Student: The target is a DUF1878 family protein from Halobacillus: MEREDSYKDLHFQVHLLLNVKEMKHYPFTQMVIKHGLTEAEYLETIRLFEELEHTYEQDQEDGLIDHSPLLIHFAGMLCYKMPVEATIMAMYEENIHPSLTDRLLKLIRI

The starting nanobody, numbered sequentially like the target, is: QVQLQESGGGLVQAGGSLRLSCAASGSTFGINLMGWYRQAPGKQREFVAISVRDLEIYAGSVKGRFTISRDNAKNTVYLQMNSLEPEDTAVYYCNVGTPRRQYWGQGTQVTVSA

The two are predicted to dock like this:
Amino acid sequence: MEREDSYKDLHFQVHLLLNVKEMKHYPFTQMVIKHGLTEAEYLETIRLFEELEHTYEQDQEDGLIDHSPLLIHFAGMLCYKMPVEATIMAMYEENIHPSLTDRLLKLIRI
Amino acid sequence: QVQLQESGGGLVQAGGSLRLSCAASGSTFGINLMGWYRQAPGKQREFVAISVRDLEIYAGSVKGRFTISRDNAKNTVYLQMNSLEPEDTAVYYCNVGTPRRQYWGQGTQVTVSA
């Protein structure tokens, strides 16, 4: 009884937070919540971002110019709940790996 | 495992067109990328085009001339190659799978004569 009311109240409180003005700066976080990622799915997604950031840094040190393999890897490994281009855009707007996401957005839009 | 059947290669004059096909069969569940790489004599294998999720990604050298498409019901990917140039001469390899598990075809020769 009280536990069910707590879940209902928590759901309402989360939706209130999603609507505060400050959340406009966190579009990726909002997407995770709205698409219902589990903690495991979220952590796997963060690990994917970190893996690709490391690869991107290494590719730049190696003088590679063609970064299409990064976009292919991102798109193929991204959690199925997350739309690919919208996720990259949301990451960029939330300043998550901004150098990587800027590069990925340019590959999609050219 | 996954078996790939490639077709559509051959000899064509510059300015001509060819259409490559690659059908995947076997354990195809979870395949989310299908595409093409190529290797010219004395060069490294290079990316040509790939369809992954809802994106189609092209190498700069073929963008605007090549078009990738899929028939998901047949697990088949196609590469329409237009305005072919002698520099497009290579063995074209079908590539399917996921970023962590990829399968490769045996290759099909495309030769573009001047």
């Amino acid at each position: 009884m009280e536990r069910e009311d707590s879940y209902k109240d928590l759901h309402f409180q989360v939706h209130l937070l999603l609507n505060v003005k400050e959340m406009k700066h966190y579009p990726f976080t909002q997407m995770v919540i709205k698409h219902g990622l589990t903690e495991a799915e979220y952590l796997e997604t963060i690990r994917l971002f970190e893996e690709l950031e490391h690869t991107y840094e290494q590719d730049q040190e190696d003088g590679l110019i063609d970064h299409s393999p990064l976009l292919i890897h991102f798109a193929g490994m991204l959690c199925y709940k997350m739309p690919v281009e919208a996720t990259i855009m949301a990451m960029y707007e939330e300043n998550i790996h901004p150098s990587l996401t800027d590069r990925l957005l340019k590959l999609i839009r050219i | 495992q996954v078996q790939l059947q490639e077709s559509g290669g051959g000899l064509v004059q510059a300015g001509g067109s060819l259409r490559l096909s690659c059908a995947a069969s076997g354990s195809t569940f979870g395949i989310n990328l299908m595409g093409w790489y190529r290797q010219a004599p004395g060069k490294q294998r290079e990316f040509v085009a790939i369809s992954v999720r809802d994106l189609e990604i092209y190498a700069g050298s073929v963008k605007g001339r090549f078009t990738i498409s899929r028939d998901n019901a047949k697990n088949t990917v196609y590469l329409q190659m237009n305005s072919l140039e002698p520099e497009d001469t290579a063995v074209y390899y079908c590539n399917v799978g996921t970023p962590r598990r990829q399968y490769w075809g045996q290759g099909t020769q495309v030769t573009v004569s001047a």

Every structure and outcome here is a computed prediction, with no lab measurement behind it.

Might the binder's I50L mutant be expected to bind more poorly?

Tutor: Yes, poorer binding is expected. In CDR2, either side chain rests against target I72. Leucine branches farther from the backbone, but the contacts don't explain the loss. The starting design remains our reference.

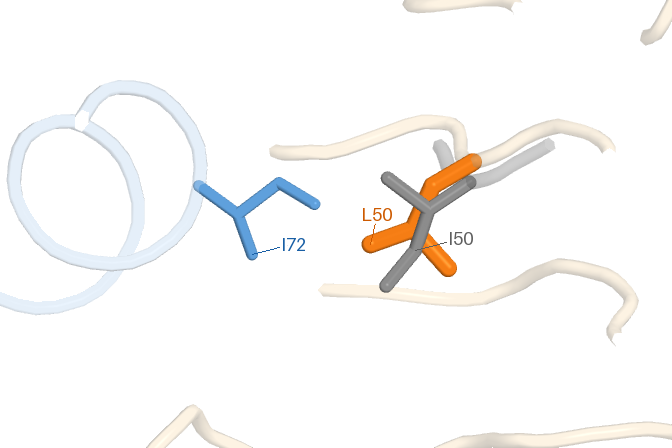
I50L beside target I72, with the old side chain gray, the new one orange and the target blue. Only one of the repeated predictions is pictured each time, with dashes for its possible hydrogen bonds; some don't hold up in repeat predictions, and the text doesn't count them.

Student: How does V52T with R53F alter recognition?

Tutor: Predicted recognition worsens sharply, leaving no reliable pose. In the reference's CDR2, V52 touches target A75, while R53 hydrogen-bonds to the target backbone at A75, L78 and M82 and leans on V84. Phenylalanine's ring cannot make those bonds, and threonine adds polarity at a hydrophobic contact. Either could be responsible.

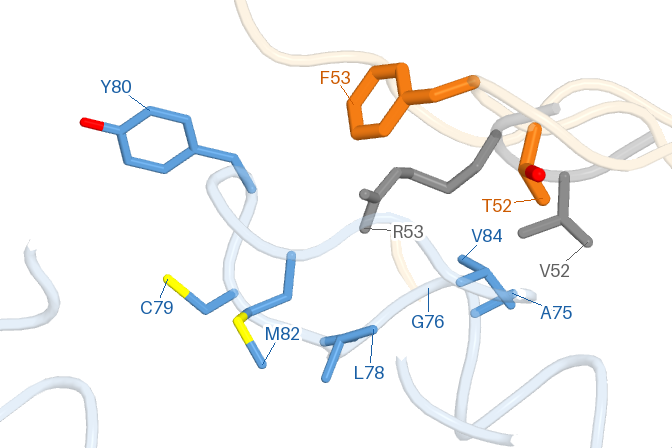
V52T and R53F near target A75, L78, M82 and V84.

Student: Is the effect of V52Y with D54A on affinity positive, negative or null?

Tutor: Strongly negative in the prediction, with no dependable placement. Tyrosine may be too bulky for valine's spot against target A75. Alanine also removes the carboxylate of CDR2's D54, which only grazes target V84.

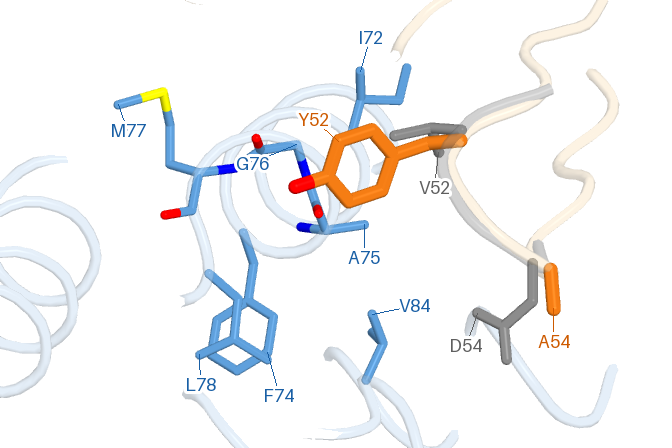
V52Y and D54A laid onto the reference pose, near target A75 and V84.

Student: Would you expect L33A with D54K to weaken binding?

Tutor: Yes, much weaker binding is expected, and the pose becomes uncertain. CDR1's L33 only brushes target I72, as D54 does target V84, so these contacts explain little. Shrinking L33 might unsettle the binder's loops, or reversing the charge at 54 might be costly.

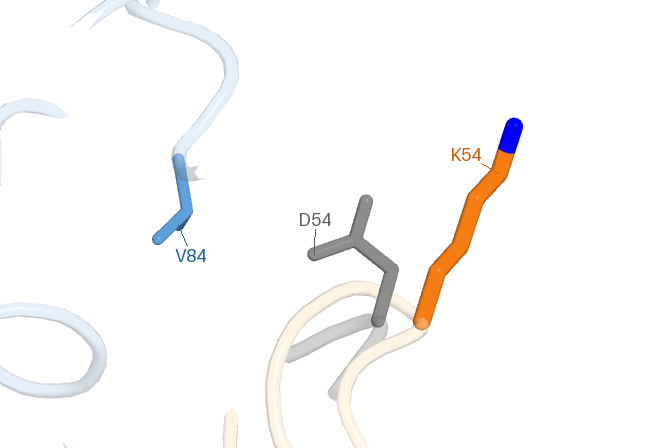
D54K beside target V84.

Student: What do L55Q and I57M do to recognition?

Tutor: It is predicted to worsen greatly, with no convincing complex. In CDR2, L55 sits against target L71, V84 and I108, and I57 against target L71 and I72. A polar glutamine probably suits that hydrophobic patch poorly, though the more flexible methionine could contribute.

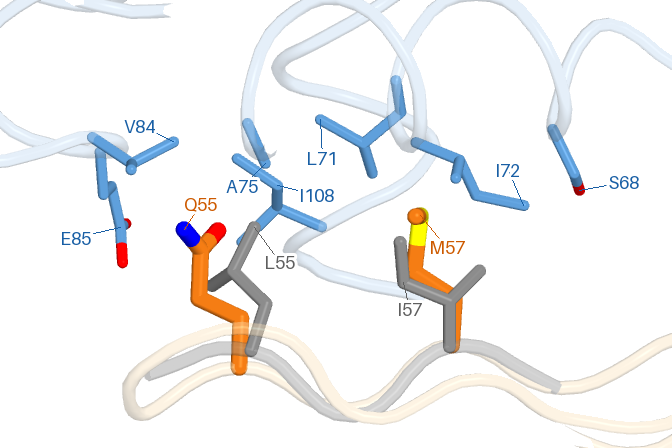
L55Q and I57M laid onto the reference pose, near target L71, I72, V84 and I108.

Student: Which way does R101P move affinity?

Tutor: Down, in the prediction. Neither residue makes steady target contact from this CDR3 position, so any explanation is indirect. Proline restricts the backbone and might disturb the neighbouring binder residues P99 and R100, which do reach the target.

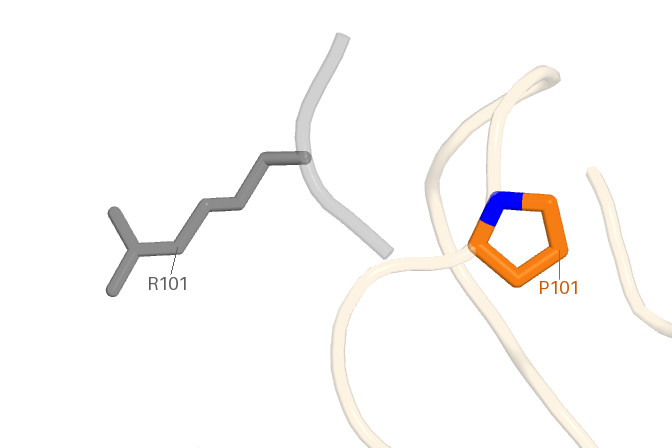
R101P with the old binder laid onto the new pose, and no target residue close enough to draw.

Student: Might P99S bind more poorly?

Tutor: Yes, that is the expectation. CDR3's P99 lies against target H73, G76 and M77, whereas serine only skims M77. Binder R53 gains a hydrogen bond to the backbone of target C79, but that apparently cannot offset the lost packing.

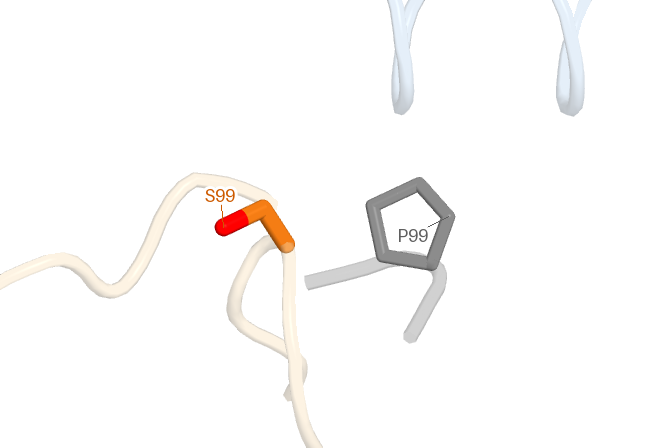
P99S with the old binder laid onto the new pose, and no target residue close enough to draw.

Student: How do V52L and P99L change recognition?

Tutor: Predicted recognition worsens. L52 reaches target I72 and G76 as well as A75, while L99 keeps G76 and M77 but loses H73. Binder R53 and D54 gain hydrogen bonds to the target backbone at C79 and E85 respectively, and binder L55 now meets E85. Losing H73 may matter, but the edits aren't separated. Extra contacts need not mean a better fit.

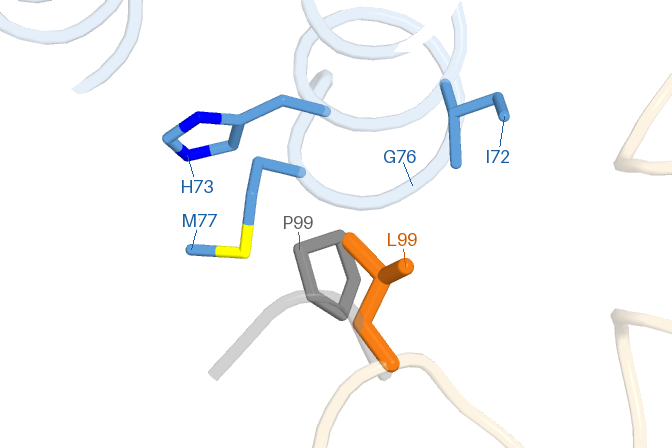
P99L among target I72, H73, G76 and M77.

Student: Is F29S with P99Y positive, negative or null for affinity?

Tutor: Positive, as computed, and this mutant becomes the reference. Y99 keeps proline's contacts with target H73, G76 and M77, adds I72, and hydrogen-bonds to H73. A broad ring with a hydroxyl plausibly suits this partly polar helix surface. CDR1 position 29 has no steady target contact before or after, though F29S could still help indirectly.

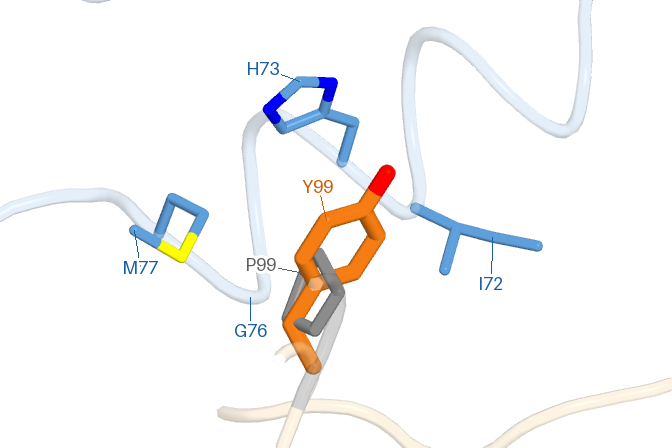
P99Y among target I72, H73, G76 and M77.

Student: Should L55I be expected to bind more poorly?

Tutor: No, it is predicted to bind better, so we carry it forward. Isoleucine keeps target L71 and V84 and trades I108 for A75, while binder D54 now nestles against target P83. Size and hydrophobicity are conserved, which suggests that branching nearer the backbone fits this patch better.

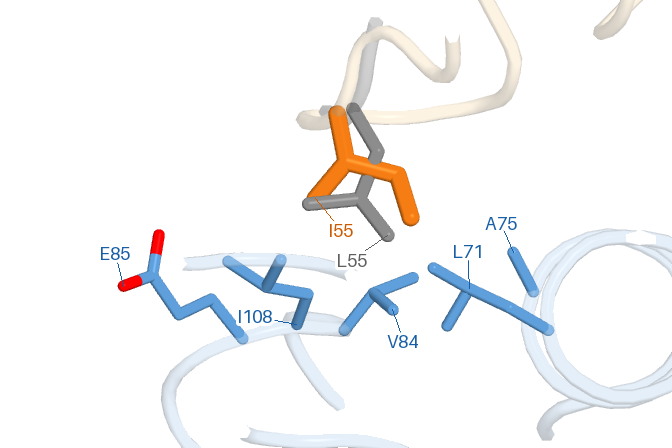
L55I near target L71, A75, V84 and I108.

Student: How does V52E with R53I affect recognition?

Tutor: It worsens drastically in the prediction, and no trustworthy pose remains. The reference's R53 now hydrogen-bonds to the target backbone at L78, Y80 and M82, and lies against Y80 and V84. Isoleucine's side chain cannot donate such bonds, and glutamate brings a charge to valine's hydrophobic spot by target A75. Both are plausible liabilities.

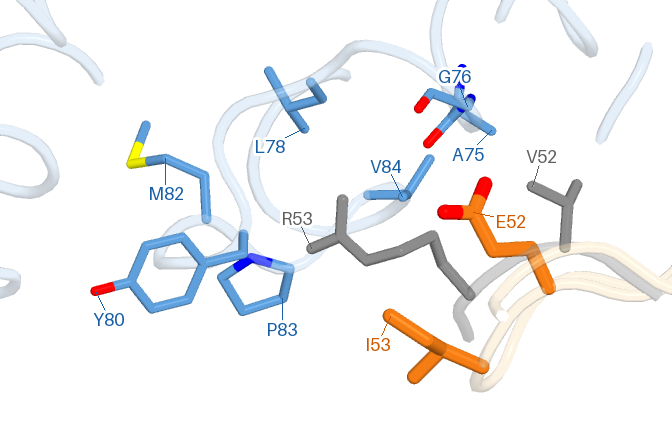
V52E and R53I laid onto the reference pose, near target A75, L78, Y80 and M82.

Student: What is the effect of R53K with Y99L on affinity?

Tutor: The predicted effect is large and negative. K53 hydrogen-bonds to the target backbone at A75 and L78, but no longer at Y80 or M82. L99 loses target I72 and the hydrogen bond to H73, and binder R100 loses target M77. Lysine keeps the charge but may not replace arginine's broad spread of hydrogen-bond donors, though either edit could drive the decline.

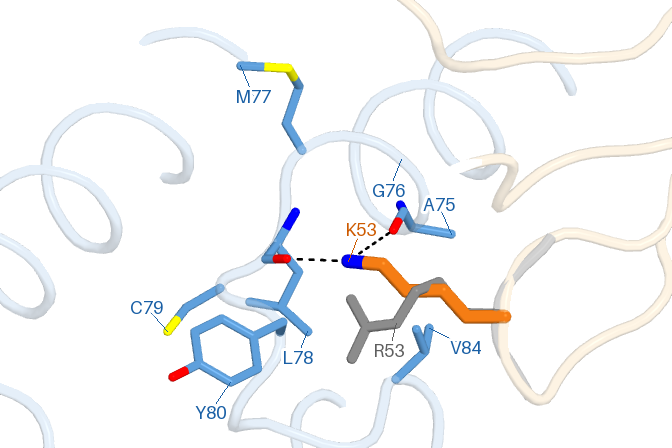
R53K near target A75, L78, Y80 and V84.

Student: Might I55N be expected to weaken binding?

Tutor: Yes, a much poorer binder is predicted, without a settled pose. I55 lies among target L71, A75 and V84, which offer a polar amide little. This single edit supports the inference that position 55 needs hydrophobic character.

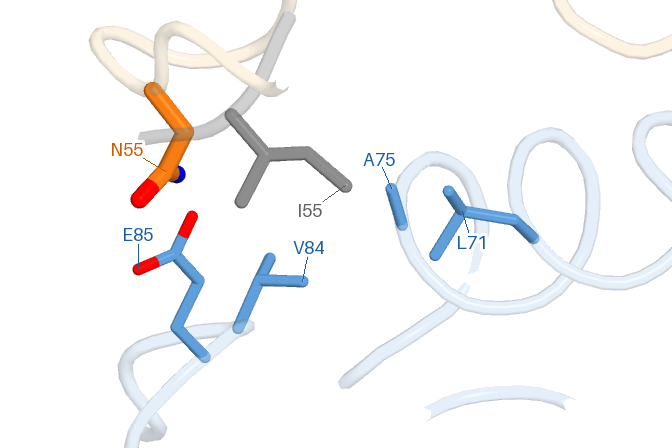
I55N near target L71, A75 and V84.

Student: How do R53G and D54E alter recognition?

Tutor: Modelled recognition falls steeply, with no credible placement. Glycine removes the side chain that grips the target's loop from L78 to M82. The reference's D54 touches target P83 and V84 and hydrogen-bonds to the backbone of V84 and E85, a geometry the longer glutamate may miss. Their shares of the loss are unknown.

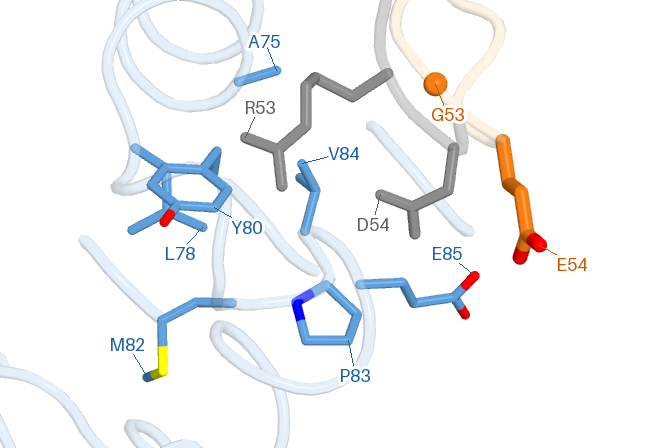
R53G and D54E laid onto the reference pose, near target L78, Y80, M82, V84 and E85.

Student: Is I50L with E56L positive, negative or null?

Tutor: Positive for predicted affinity, giving a new reference. Position 50 still touches target I72, and CDR2 position 56 has no steady target contact either way. Binder R53 adds a hydrogen bond to the backbone of target C79. Since I50L alone hurt the starting design, E56L may help indirectly, or the edits already carried forward may change how leucine fits. The contacts don't decide it.

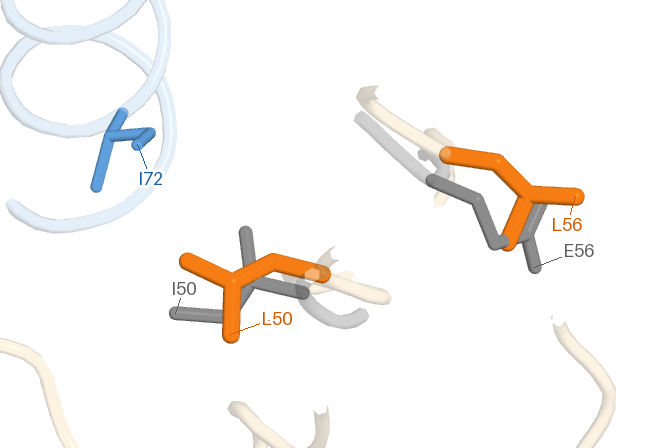
I50L and E56L, with target I72 drawn.

Student: Might I55F bind more poorly?

Tutor: Yes, far poorer binding is expected, and the pose is no longer reliable. The reference's I55 fits against target L71, A75, V84 and E85. Phenylalanine is hydrophobic too, so its large, flat ring is probably the wrong size or shape.

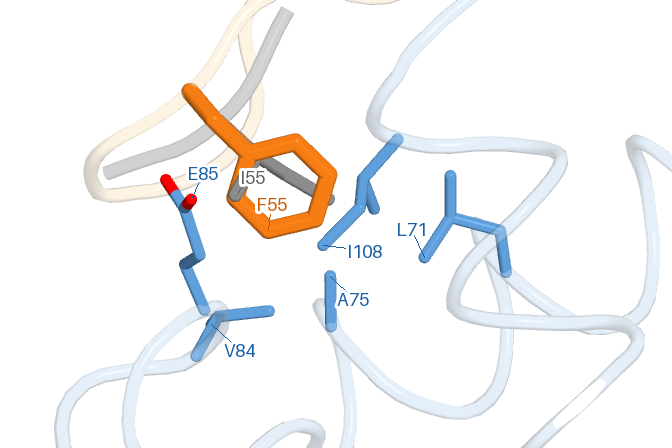
I55F near target L71, A75, V84 and E85.

Student: Which design comes out best, and what does this target want?

Tutor: The best carries F29S, I50L, L55I, E56L and P99Y. It is predicted to bind far better than the start, with a confidently modelled interface: QVQLQESGGGLVQAGGSLRLSCAASGSTSGINLMGWYRQAPGKQREFVALSVRDILIYAGSVKGRFTISRDNAKNTVYLQMNSLEPEDTAVYYCNVGTYRRQYWGQGTQVTVSA

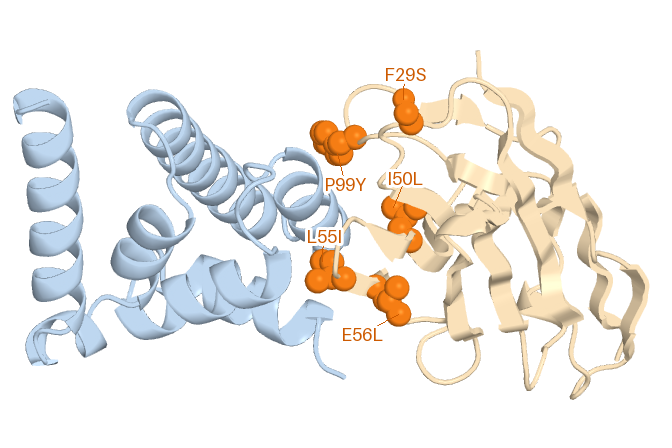
The final complex, with the target pale blue, the binder pale orange and side chains that differ from the start as orange spheres.

The predictions favor hydrophobic cover for the target helix around L71, I72 and A75, supplied by the binder's framework F47 and CDR2's L50, V52, I55 and I57. Position 55 gives the clearest evidence: isoleucine beats leucine, while asparagine and phenylalanine fare badly.

They also favor hydrogen bonds to the target backbone, from binder R53 to L78, C79, Y80 and M82, and from binder D54 to V84 and E85. Every mutant replacing V52, R53 or D54 does worse, although each carries two edits.

In CDR3, they favor a broad side chain at 99, with tyrosine covering target I72, H73, G76 and M77 and R100 also touching M77. Tyrosine's hydrogen bond to H73 is absent from the final model, so packing seems its steadier contribution. The predictions argue against serine at 99, proline at 101, and polar or bulky side chains at 55.